The target is immunity protein 53 of a polymorphic toxin system from Bacteroidota, possibly a single domain of it.

Target sequence: MKIFISPLAKPDWAVDKDVFIEALRTNWKEVIINKIEDESRKYSFTWSITQNDKDVLEGKLDKDGSTFVLESEDYLLLYKCSLYCREFMPSTAHIIFYDENYSFNLELNDKLSKKDFIDVL

Starting minibinder: SEESEEEYPGRFPDNLSSIRKTFYTMIMKKIKKLKKQVEEGKDKKKLKKKLKKFLKQQRKLAKKPGVSIDELFEEDEELRKELDELMELLN

Modelled complex:
Amino acid sequence: MKIFISPLAKPDWAVDKDVFIEALRTNWKEVIINKIEDESRKYSFTWSITQNDKDVLEGKLDKDGSTFVLESEDYLLLYKCSLYCREFMPSTAHIIFYDENYSFNLELNDKLSKKDFIDVL
Amino acid sequence: SEESEEEYPGRFPDNLSSIRKTFYTMIMKKIKKLKKQVEEGKDKKKLKKKLKKFLKQQRKLAKKPGVSIDELFEEDEELRKELDELMELLN
């Protein structure tokens, strides 16, 4: 499953890439982070979480610092990482998650249950 | 998928016309999905509850950028037709 986590309106804020990356290493010891130095690329970095030598989640942050892309077949991990990403955005921002085909959307906040997240996928 | 996704990161639209079109697309796709699930013999009572919950959530979300879901249904005959057909199937 690939999902996008984005504000409903144009943000006046941006996720601090270096703060987010440092926090990733603290929360997932086996995380692999790839900084993208090519300024023509739309993403500023990617990360991968592995389990048993297999990639179980890939994440990306766009260079504007407003939109995360997460991809995983582990829906519990996808939920946990979505809430984690949300914590680096202002609490007053209206954040949604959705798929590339616009088949679902839901507000992403700290009150979103695991059940409600997984049920929409 | 990496190269094609980097050209189009899928950021949610930030202008009213595009936001409105996105909500239309999401609602239409959901209605068509629920219609397919009725045809597959899934529990109609559960599907009716899912539809009501979904529409309530869309009204709440769309209001924040200034989109009225009720106006989408009032202004688009095809969207109304699809919802009416789904509601008939769920009876």

Every structure and every effect on binding described here is a computational prediction, not a measurement.

The first mutant changes binder Ser1 to Asn and is predicted to be neutral. This residue begins the binder's N-terminal loop, and neither small polar side chain finds a lasting partner on the target. The starting design remains the incumbent, the best design so far, on which each new mutant is built.

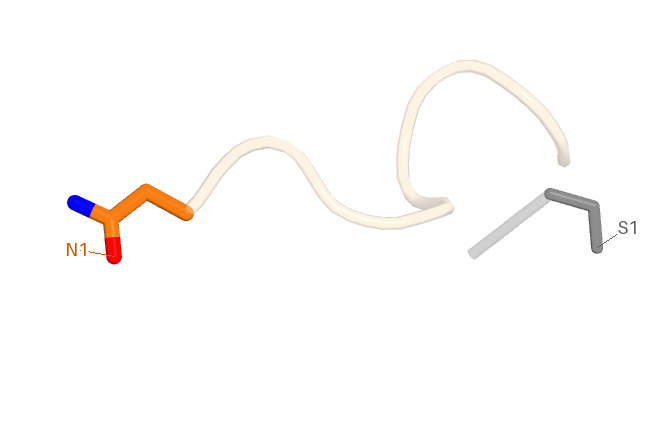
Ser1 to Asn, with the old binder laid onto the new pose and no target residue near enough to draw; in close-ups the old side chain is gray, the new one orange and target residues blue. Each close-up shows one of several predicted models, with close polar atoms joined by dashes; some don't hold up in repeat predictions, and the text doesn't count them.

Changing binder Ile19 to Thr together with Gln57 to Asn is predicted to be deleterious. In the incumbent, Ile19 in helix 1 grazes target Leu8, and Gln57 in helix 2 rests against target Leu106. The mutant cannot be placed confidently on the target. Both side chains become smaller and may lose reach, but their effects cannot be separated.

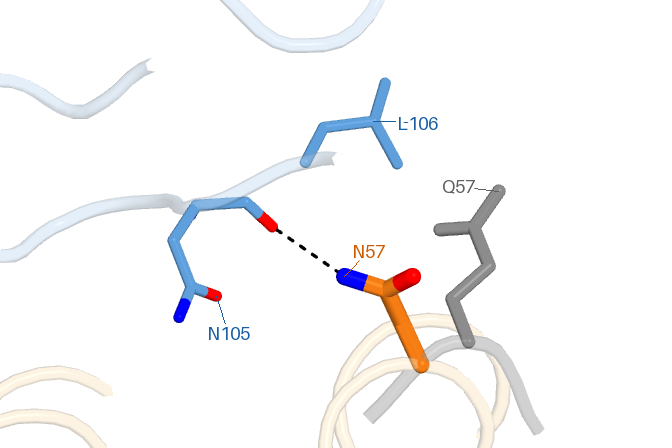
Gln57 to Asn, shown with target Asn105 and Leu106.

With binder Thr25 to Val, predicted affinity falls. This helix 1 threonine only brushes target Tyr102, and the mutant has no reliable pose. Valine has nearly the same shape but carries a methyl in place of the hydroxyl, so the polar group may matter, although no modelled hydrogen bond accounts for this.

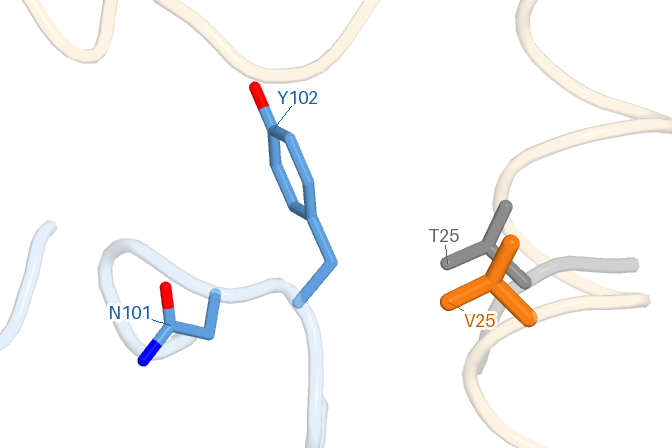
Thr25 to Val, shown with target Asn101 and Tyr102.

The mutant combining binder Pro9 to Tyr and Arg11 to Glu underperforms in silico. In the incumbent's N-terminal loop, Pro9 lies against target Lys42 and Tyr43, while Arg11 forms a salt bridge with target Asp64. No dependable pose emerges for the mutant. Losing proline's rigidity could unsettle the loop, and glutamate could repel the aspartate that arginine attracts; either may be responsible.

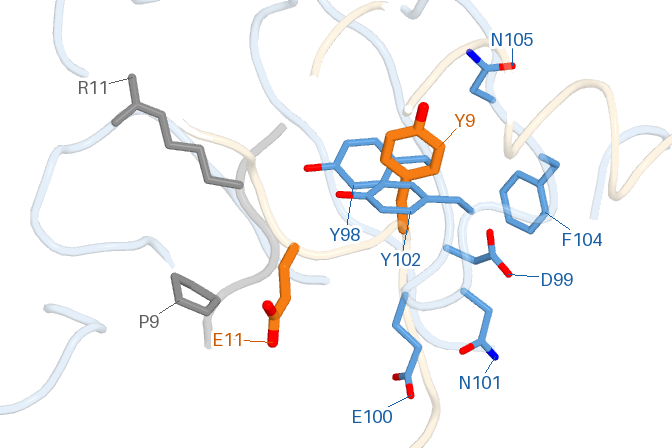
Pro9 to Tyr and Arg11 to Glu, laid onto the earlier pose, with target Tyr98 through Tyr102, Phe104 and Asn105.

When binder Glu2 to Arg is paired with Leu61 to Ala, the modelled interface deteriorates. Glu2, in the N-terminal loop, makes only glancing contact with target Arg41, whereas Leu61 in helix 2 nestles against target Ile96, Leu106 and Glu107. The mutant's placement is uncertain. Alanine probably leaves that largely hydrophobic patch uncovered, though putting a positive charge near the target's arginine could also contribute.

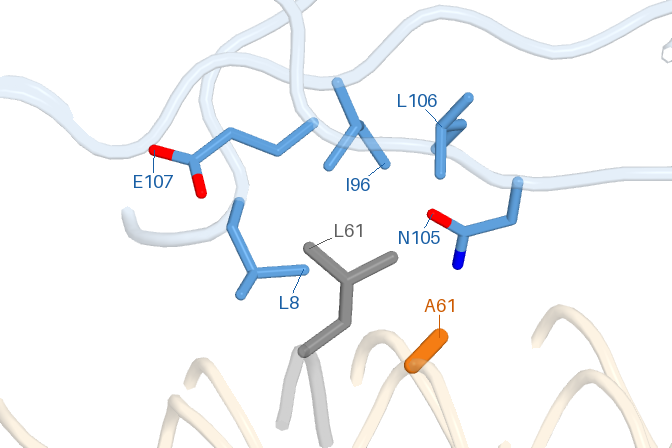
Leu61 to Ala, shown with target Leu8, Ile96, Asn105, Leu106 and Glu107.

Binder Gln57 to Met, on its own, is predicted to be damaging. Methionine might seem a natural partner for target Leu106, which the glutamine touches, yet the mutant does not settle into a trustworthy pose. Together with the earlier asparagine mutant, this hints that the position favors both glutamine's length and its polar end, though the contacts do not show why.

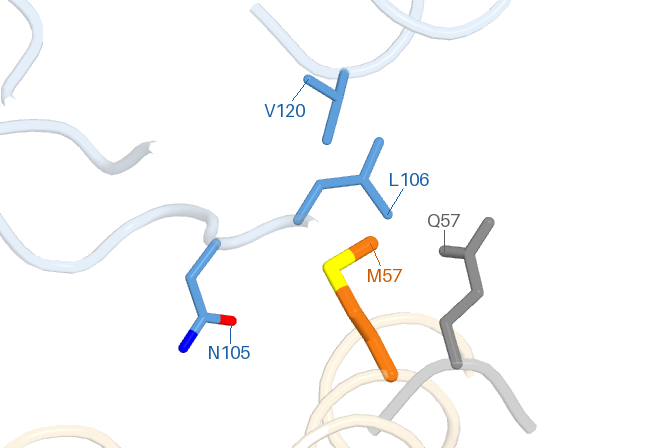
Gln57 to Met, shown with target Asn105, Leu106 and Val120.

Predicted affinity falls for binder Glu5 to Trp combined with Leu61 to Val. Glu5, in the N-terminal loop, has no regular target partner, and the mutant cannot be positioned with confidence. Valine is hydrophobic but shorter than leucine, so it may fail to reach target Ile96 and Leu106, and it is less suited to a helix. Both mutants that shrink Leu61 fare worse, although each carries a second substitution.

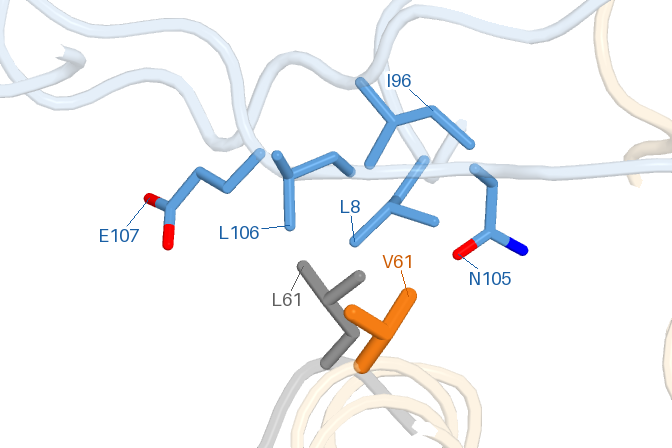
Leu61 to Val, shown with target Leu8, Ile96, Asn105, Leu106 and Glu107.

Binder Pro13 to Asp is predicted to be deleterious. This loop proline only skims target Leu8 and Tyr102, and the mutant's binding mode is unresolved. So little contact hardly explains the loss. Proline may instead hold the loop in shape, or a charge may be unwelcome beside these largely nonpolar side chains.

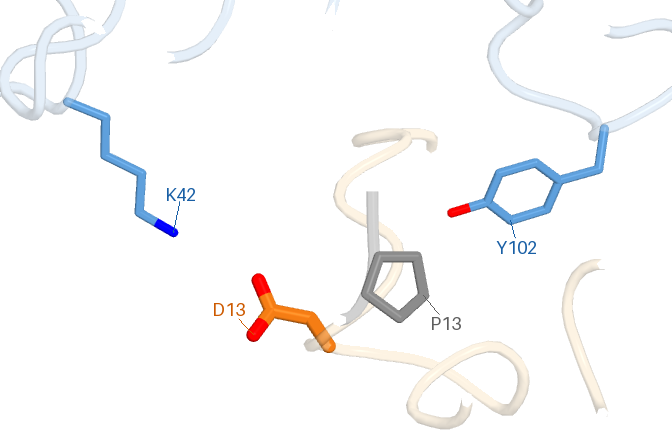
Pro13 to Asp, laid onto the earlier pose, with target Lys42 and Tyr102.

Changing binder Phe23 to Arg gives a mutant that underperforms in silico. From helix 1, the phenylalanine makes light contact with target Leu8 and Asn105; with arginine, no convincing complex forms. The ring may support the binder's own packing or shelter the edge of the interface, tasks for which a flexible, charged side chain is poorly suited.

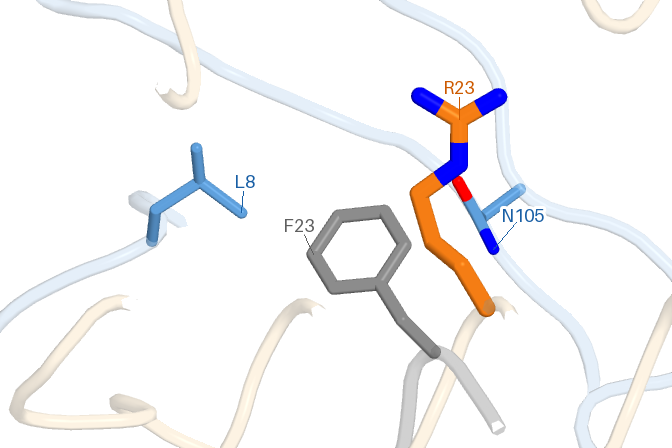
Phe23 to Arg, shown with target Leu8 and Asn105.

With binder Met26 to Phe, predicted affinity rises sharply. The helix 1 methionine touches target Tyr102 and Asn105. Phenylalanine keeps both contacts and also reaches target Tyr98 and Phe104, which suggests that a broad, rigid ring fills this aromatic site better than a thin, flexible chain. Elsewhere, binder Thr25 now sits firmly against target Tyr102, binder Lys29 meets target Ser103, and binder Leu61 meets target Leu8. This mutant becomes the incumbent, and Phe26 is carried forward.

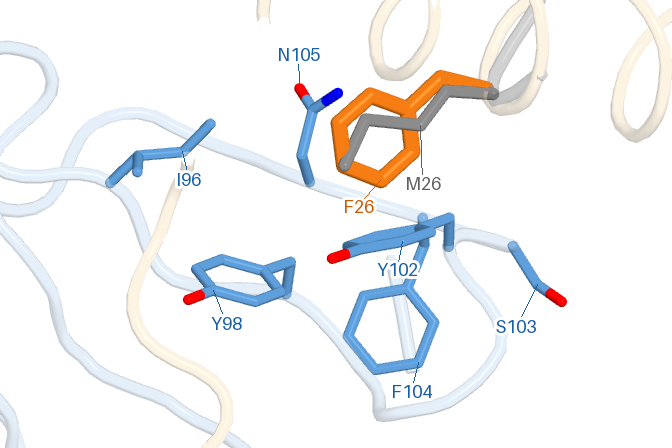
Met26 to Phe, shown with target Ile96, Tyr98, Tyr102, Ser103, Phe104 and Asn105.

Binder Pro9 to Gly is predicted to be strongly damaging. In the new incumbent, the proline lies against target Lys42, Tyr43 and Asp62, but the mutant has no credible pose. Glycine removes the contacting ring and frees the backbone. Since the earlier mutant with tyrosine here also fares worse, the loop plausibly depends on proline's constraint.

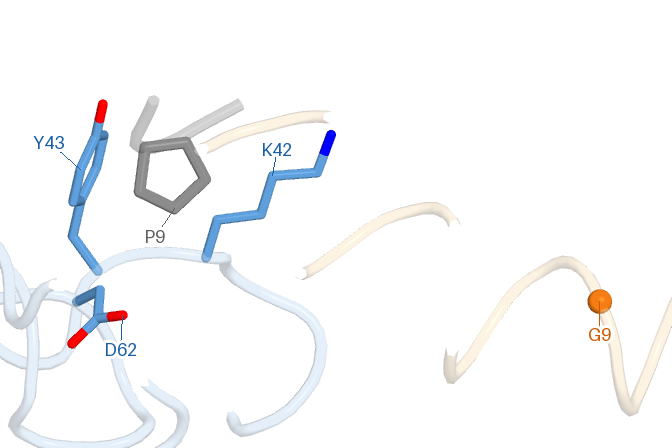
Pro9 to Gly, laid onto the earlier pose, with target Lys42, Tyr43 and Asp62.

The modelled interface deteriorates when binder Glu2 to Tyr accompanies Phe12 to Ile. Position 2 has no persistent contact in either form. Binder Phe12 sits among target Leu8, Ile96 and Tyr98, with its backbone hydrogen-bonded to target Ser6 and Tyr98. In the mutant the pose shifts, and the isoleucine lies against target Pro7, Ala9, Lys10 and Ser66 instead. Binder Pro9 gains target Phe4, and binder Pro13 forms a backbone hydrogen bond with target Lys10. However, binder Arg11 loses its salt bridge to target Asp64, and binder Thr22 and Lys29 lose their packing with target Tyr102 and Ser103, respectively. The aromatic ring probably anchors the loop, though this pair does not isolate its effect.

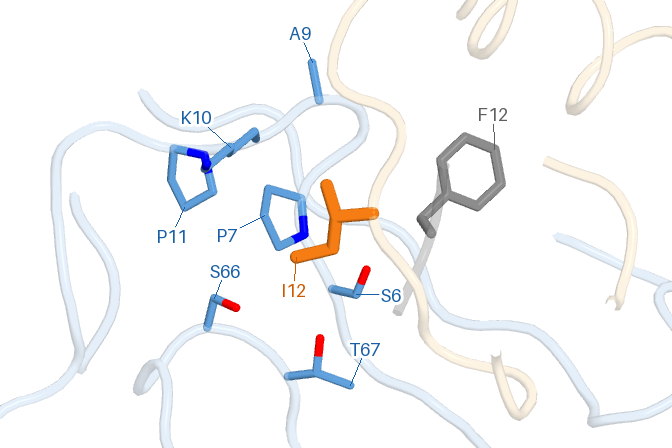
Phe12 to Ile, shown with target Ser6, Pro7, Ala9, Lys10, Pro11, Ser66 and Thr67.

Binder Tyr8 to Trp with Asp14 to Glu brings a large fall in predicted affinity. Both loop residues are peripheral in the incumbent: Tyr8 brushes target Lys42 and Tyr43, and Asp14 grazes target Lys10. The mutant cannot be reliably placed. Each substitution preserves chemical character while adding size, so crowding is possible, but these faint contacts do not explain so large an effect.

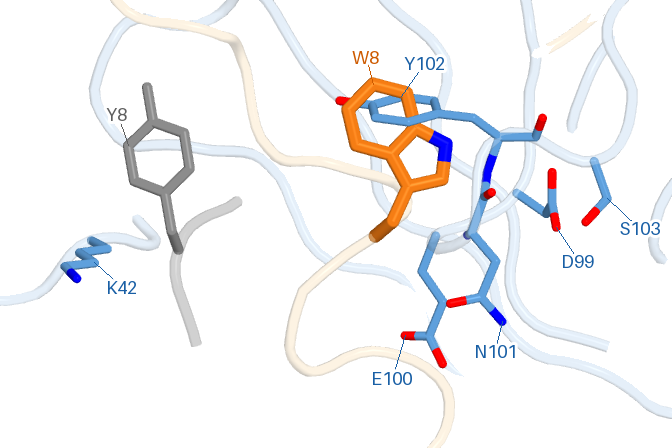
Tyr8 to Trp, laid onto the earlier pose, with target Lys42 and Asp99 through Ser103.

The combination of binder Glu3 to Asp and Pro65 to Gln badly underperforms in silico. Where Glu3 has no stable partner, aspartate touches target Arg41, Lys42 and Tyr43, with a salt bridge to the arginine and a hydrogen bond to the lysine's backbone. In the loop after helix 2, glutamine presses against target Leu8, which proline only skims. The pose shifts, bringing binder Glu6 to target Phe4 and Tyr43, and the backbone of binder Glu7 to target Tyr102. Meanwhile, the backbone hydrogen bonds from binder Gly10 to target Tyr98 and from binder Phe12 to target Ser6 disappear, as does Phe12's contact with target Leu8. The new contacts apparently cannot make up for displacing this stretch of loop, whichever substitution moves it.

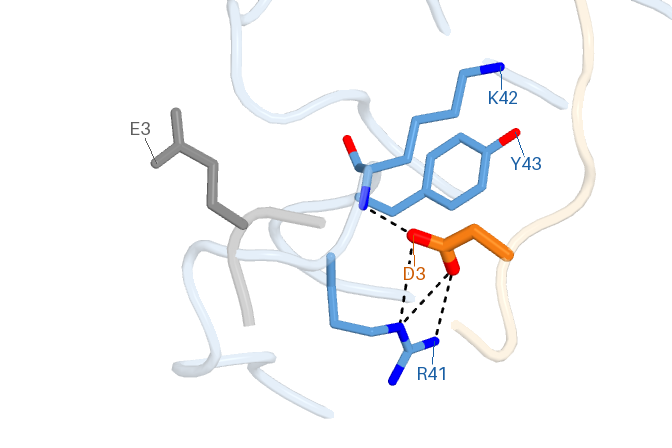
Glu3 to Asp, with the old binder laid onto the new pose, beside target Arg41, Lys42 and Tyr43.

Binder Lys64 to Arg is predicted to be tolerated, with no clear gain. Both long, positively charged side chains extend from helix 2 to lie along target Leu8 and His94. Arginine adds a hydrogen bond to the histidine, but an exposed bond competes with water and may be worth little. The incumbent keeps lysine.

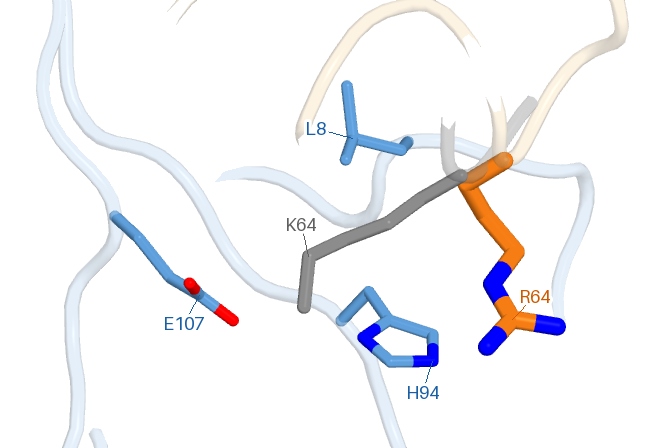
Lys64 to Arg, shown with target Leu8, His94 and Glu107.

Binder Glu7 to Asn leaves predicted affinity essentially unchanged. The loop glutamate brushes target Lys42 and Tyr43, while asparagine makes no sustained contact. Neither the charge nor that light touch seems important, and the substitution is not retained.

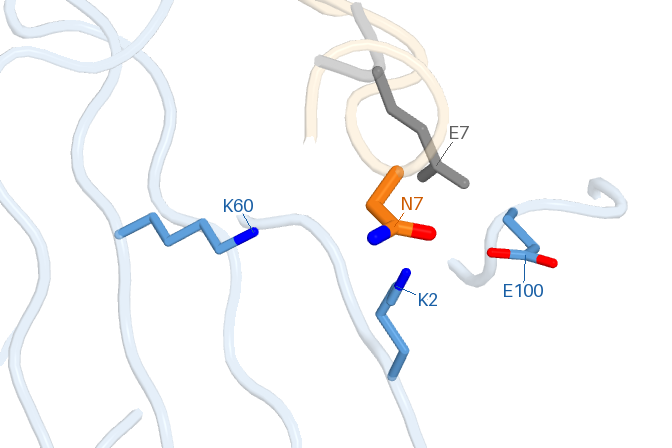
Glu7 to Asn, shown with target Lys2, Lys60 and Glu100.

Binder Thr22 to Val together with Lys64 to Tyr is predicted to be beneficial. In helix 1, valine keeps threonine's contact with target Tyr102 while presenting a wholly nonpolar surface. Tyrosine, like the lysine it replaces, lies against target Leu8 and His94, and its flat ring may cover them better. Binder Pro65 also closes in on target Leu8, although binder Phe12 loses its backbone hydrogen bond to target Ser6 and binder Lys53 loses its salt bridge to target Asp116. Better nonpolar packing may outweigh these losses, but neither substitution can be credited alone. Both are carried into the new incumbent.

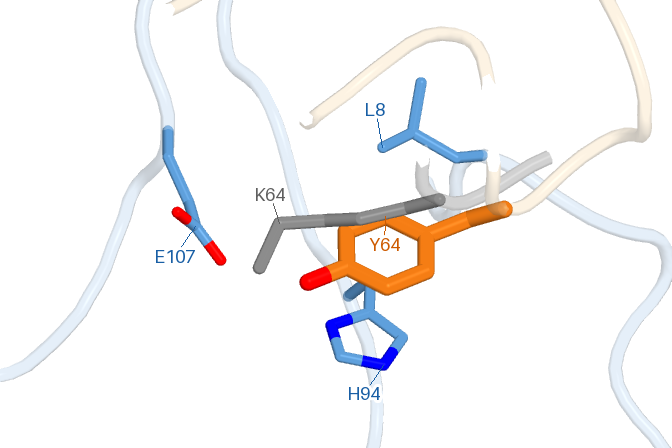
Lys64 to Tyr, shown with target Leu8, His94 and Glu107.

Binder Val67 to Ile is predicted to be neutral. This loop position beyond helix 2 makes no consistent target contact with either side chain. The backbone hydrogen bond between binder Phe12 and target Ser6 returns without a clear benefit, suggesting that this bond is not decisive. The incumbent stands.

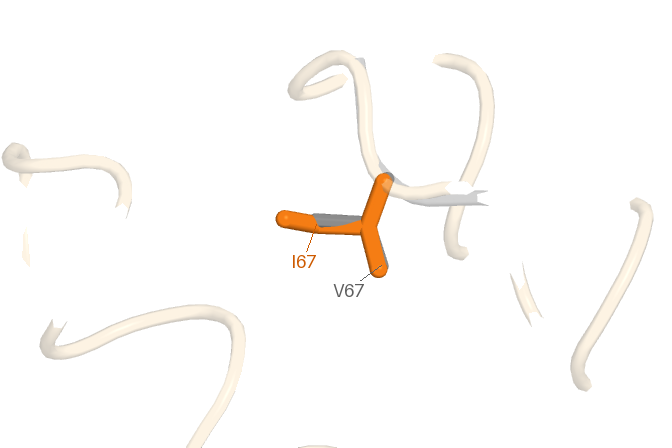
Val67 to Ile, with no target residue near enough to draw.

With binder Gln58 to Asn, the modelled interface holds steady. Both amides hydrogen-bond from helix 2 to target Asn105, so the shorter side chain appears to do the same job. The substitution is not carried forward.

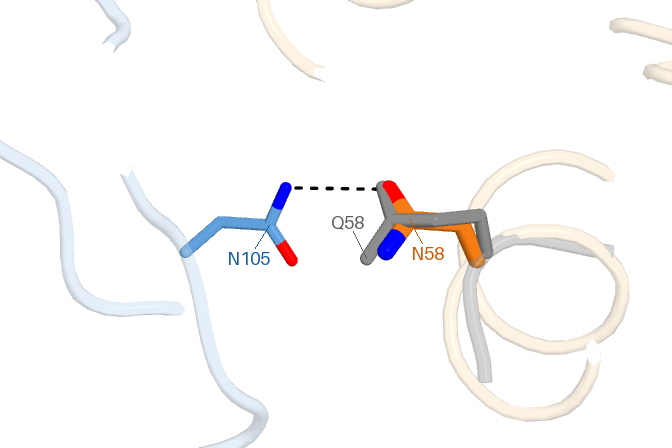
Gln58 to Asn, shown with target Asn105.

The best design overall carries Thr22 to Val, Met26 to Phe and Lys64 to Tyr. It far outperforms the starting design in silico, and its interface is predicted with confidence.

Final sequence: SEESEEEYPGRFPDNLSSIRKVFYTFIMKKIKKLKKQVEEGKDKKKLKKKLKKFLKQQRKLAKYPGVSIDELFEEDEELRKELDELMELLN

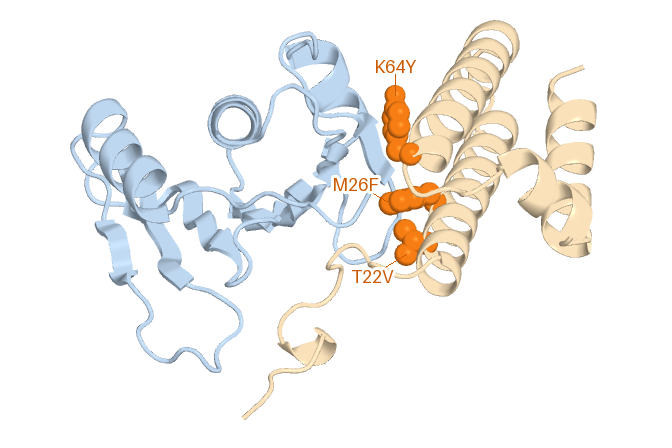
The whole final complex, with the target pale blue, the binder pale orange and the side chains that differ from the start as orange spheres.

For this target, the predictions favor aromatic and hydrophobic side chains over two neighboring patches. Against target Tyr98, Tyr102, Phe104 and Asn105, phenylalanine at binder position 26 gives the clearest gain, with binder Val22 and Thr25 flanking target Tyr102. Around target Leu8, His94 and Ile96, the favored binder residues are an aromatic Phe12, a full-length aliphatic Leu61 and Tyr64, the last supported only jointly with Val22.

Polar contacts surround this core. The backbones of binder Gly10 and Phe12 hydrogen-bond to target Tyr98, and binder Lys29 bonds to the backbone of target Asn101. Positive charges at binder positions 11 and 60 pair with target Asp64 and Glu107, respectively, and either amide at binder position 58 serves target Asn105.

The predictions argue against loosening the binder's loop at Pro9 or Pro13, putting a charge in place of its Phe23, or making its Thr25 or Gln57 nonpolar. Less certainly, because the evidence comes from paired substitutions, they discourage shrinking binder Phe12 or Leu61, reversing the charge of Arg11, and enlarging Tyr8 and Asp14. Binder positions 1, 7 and 67 accept the conservative changes tried but gain nothing, and extra contacts at the periphery are not favored when they come at the cost of the central ones.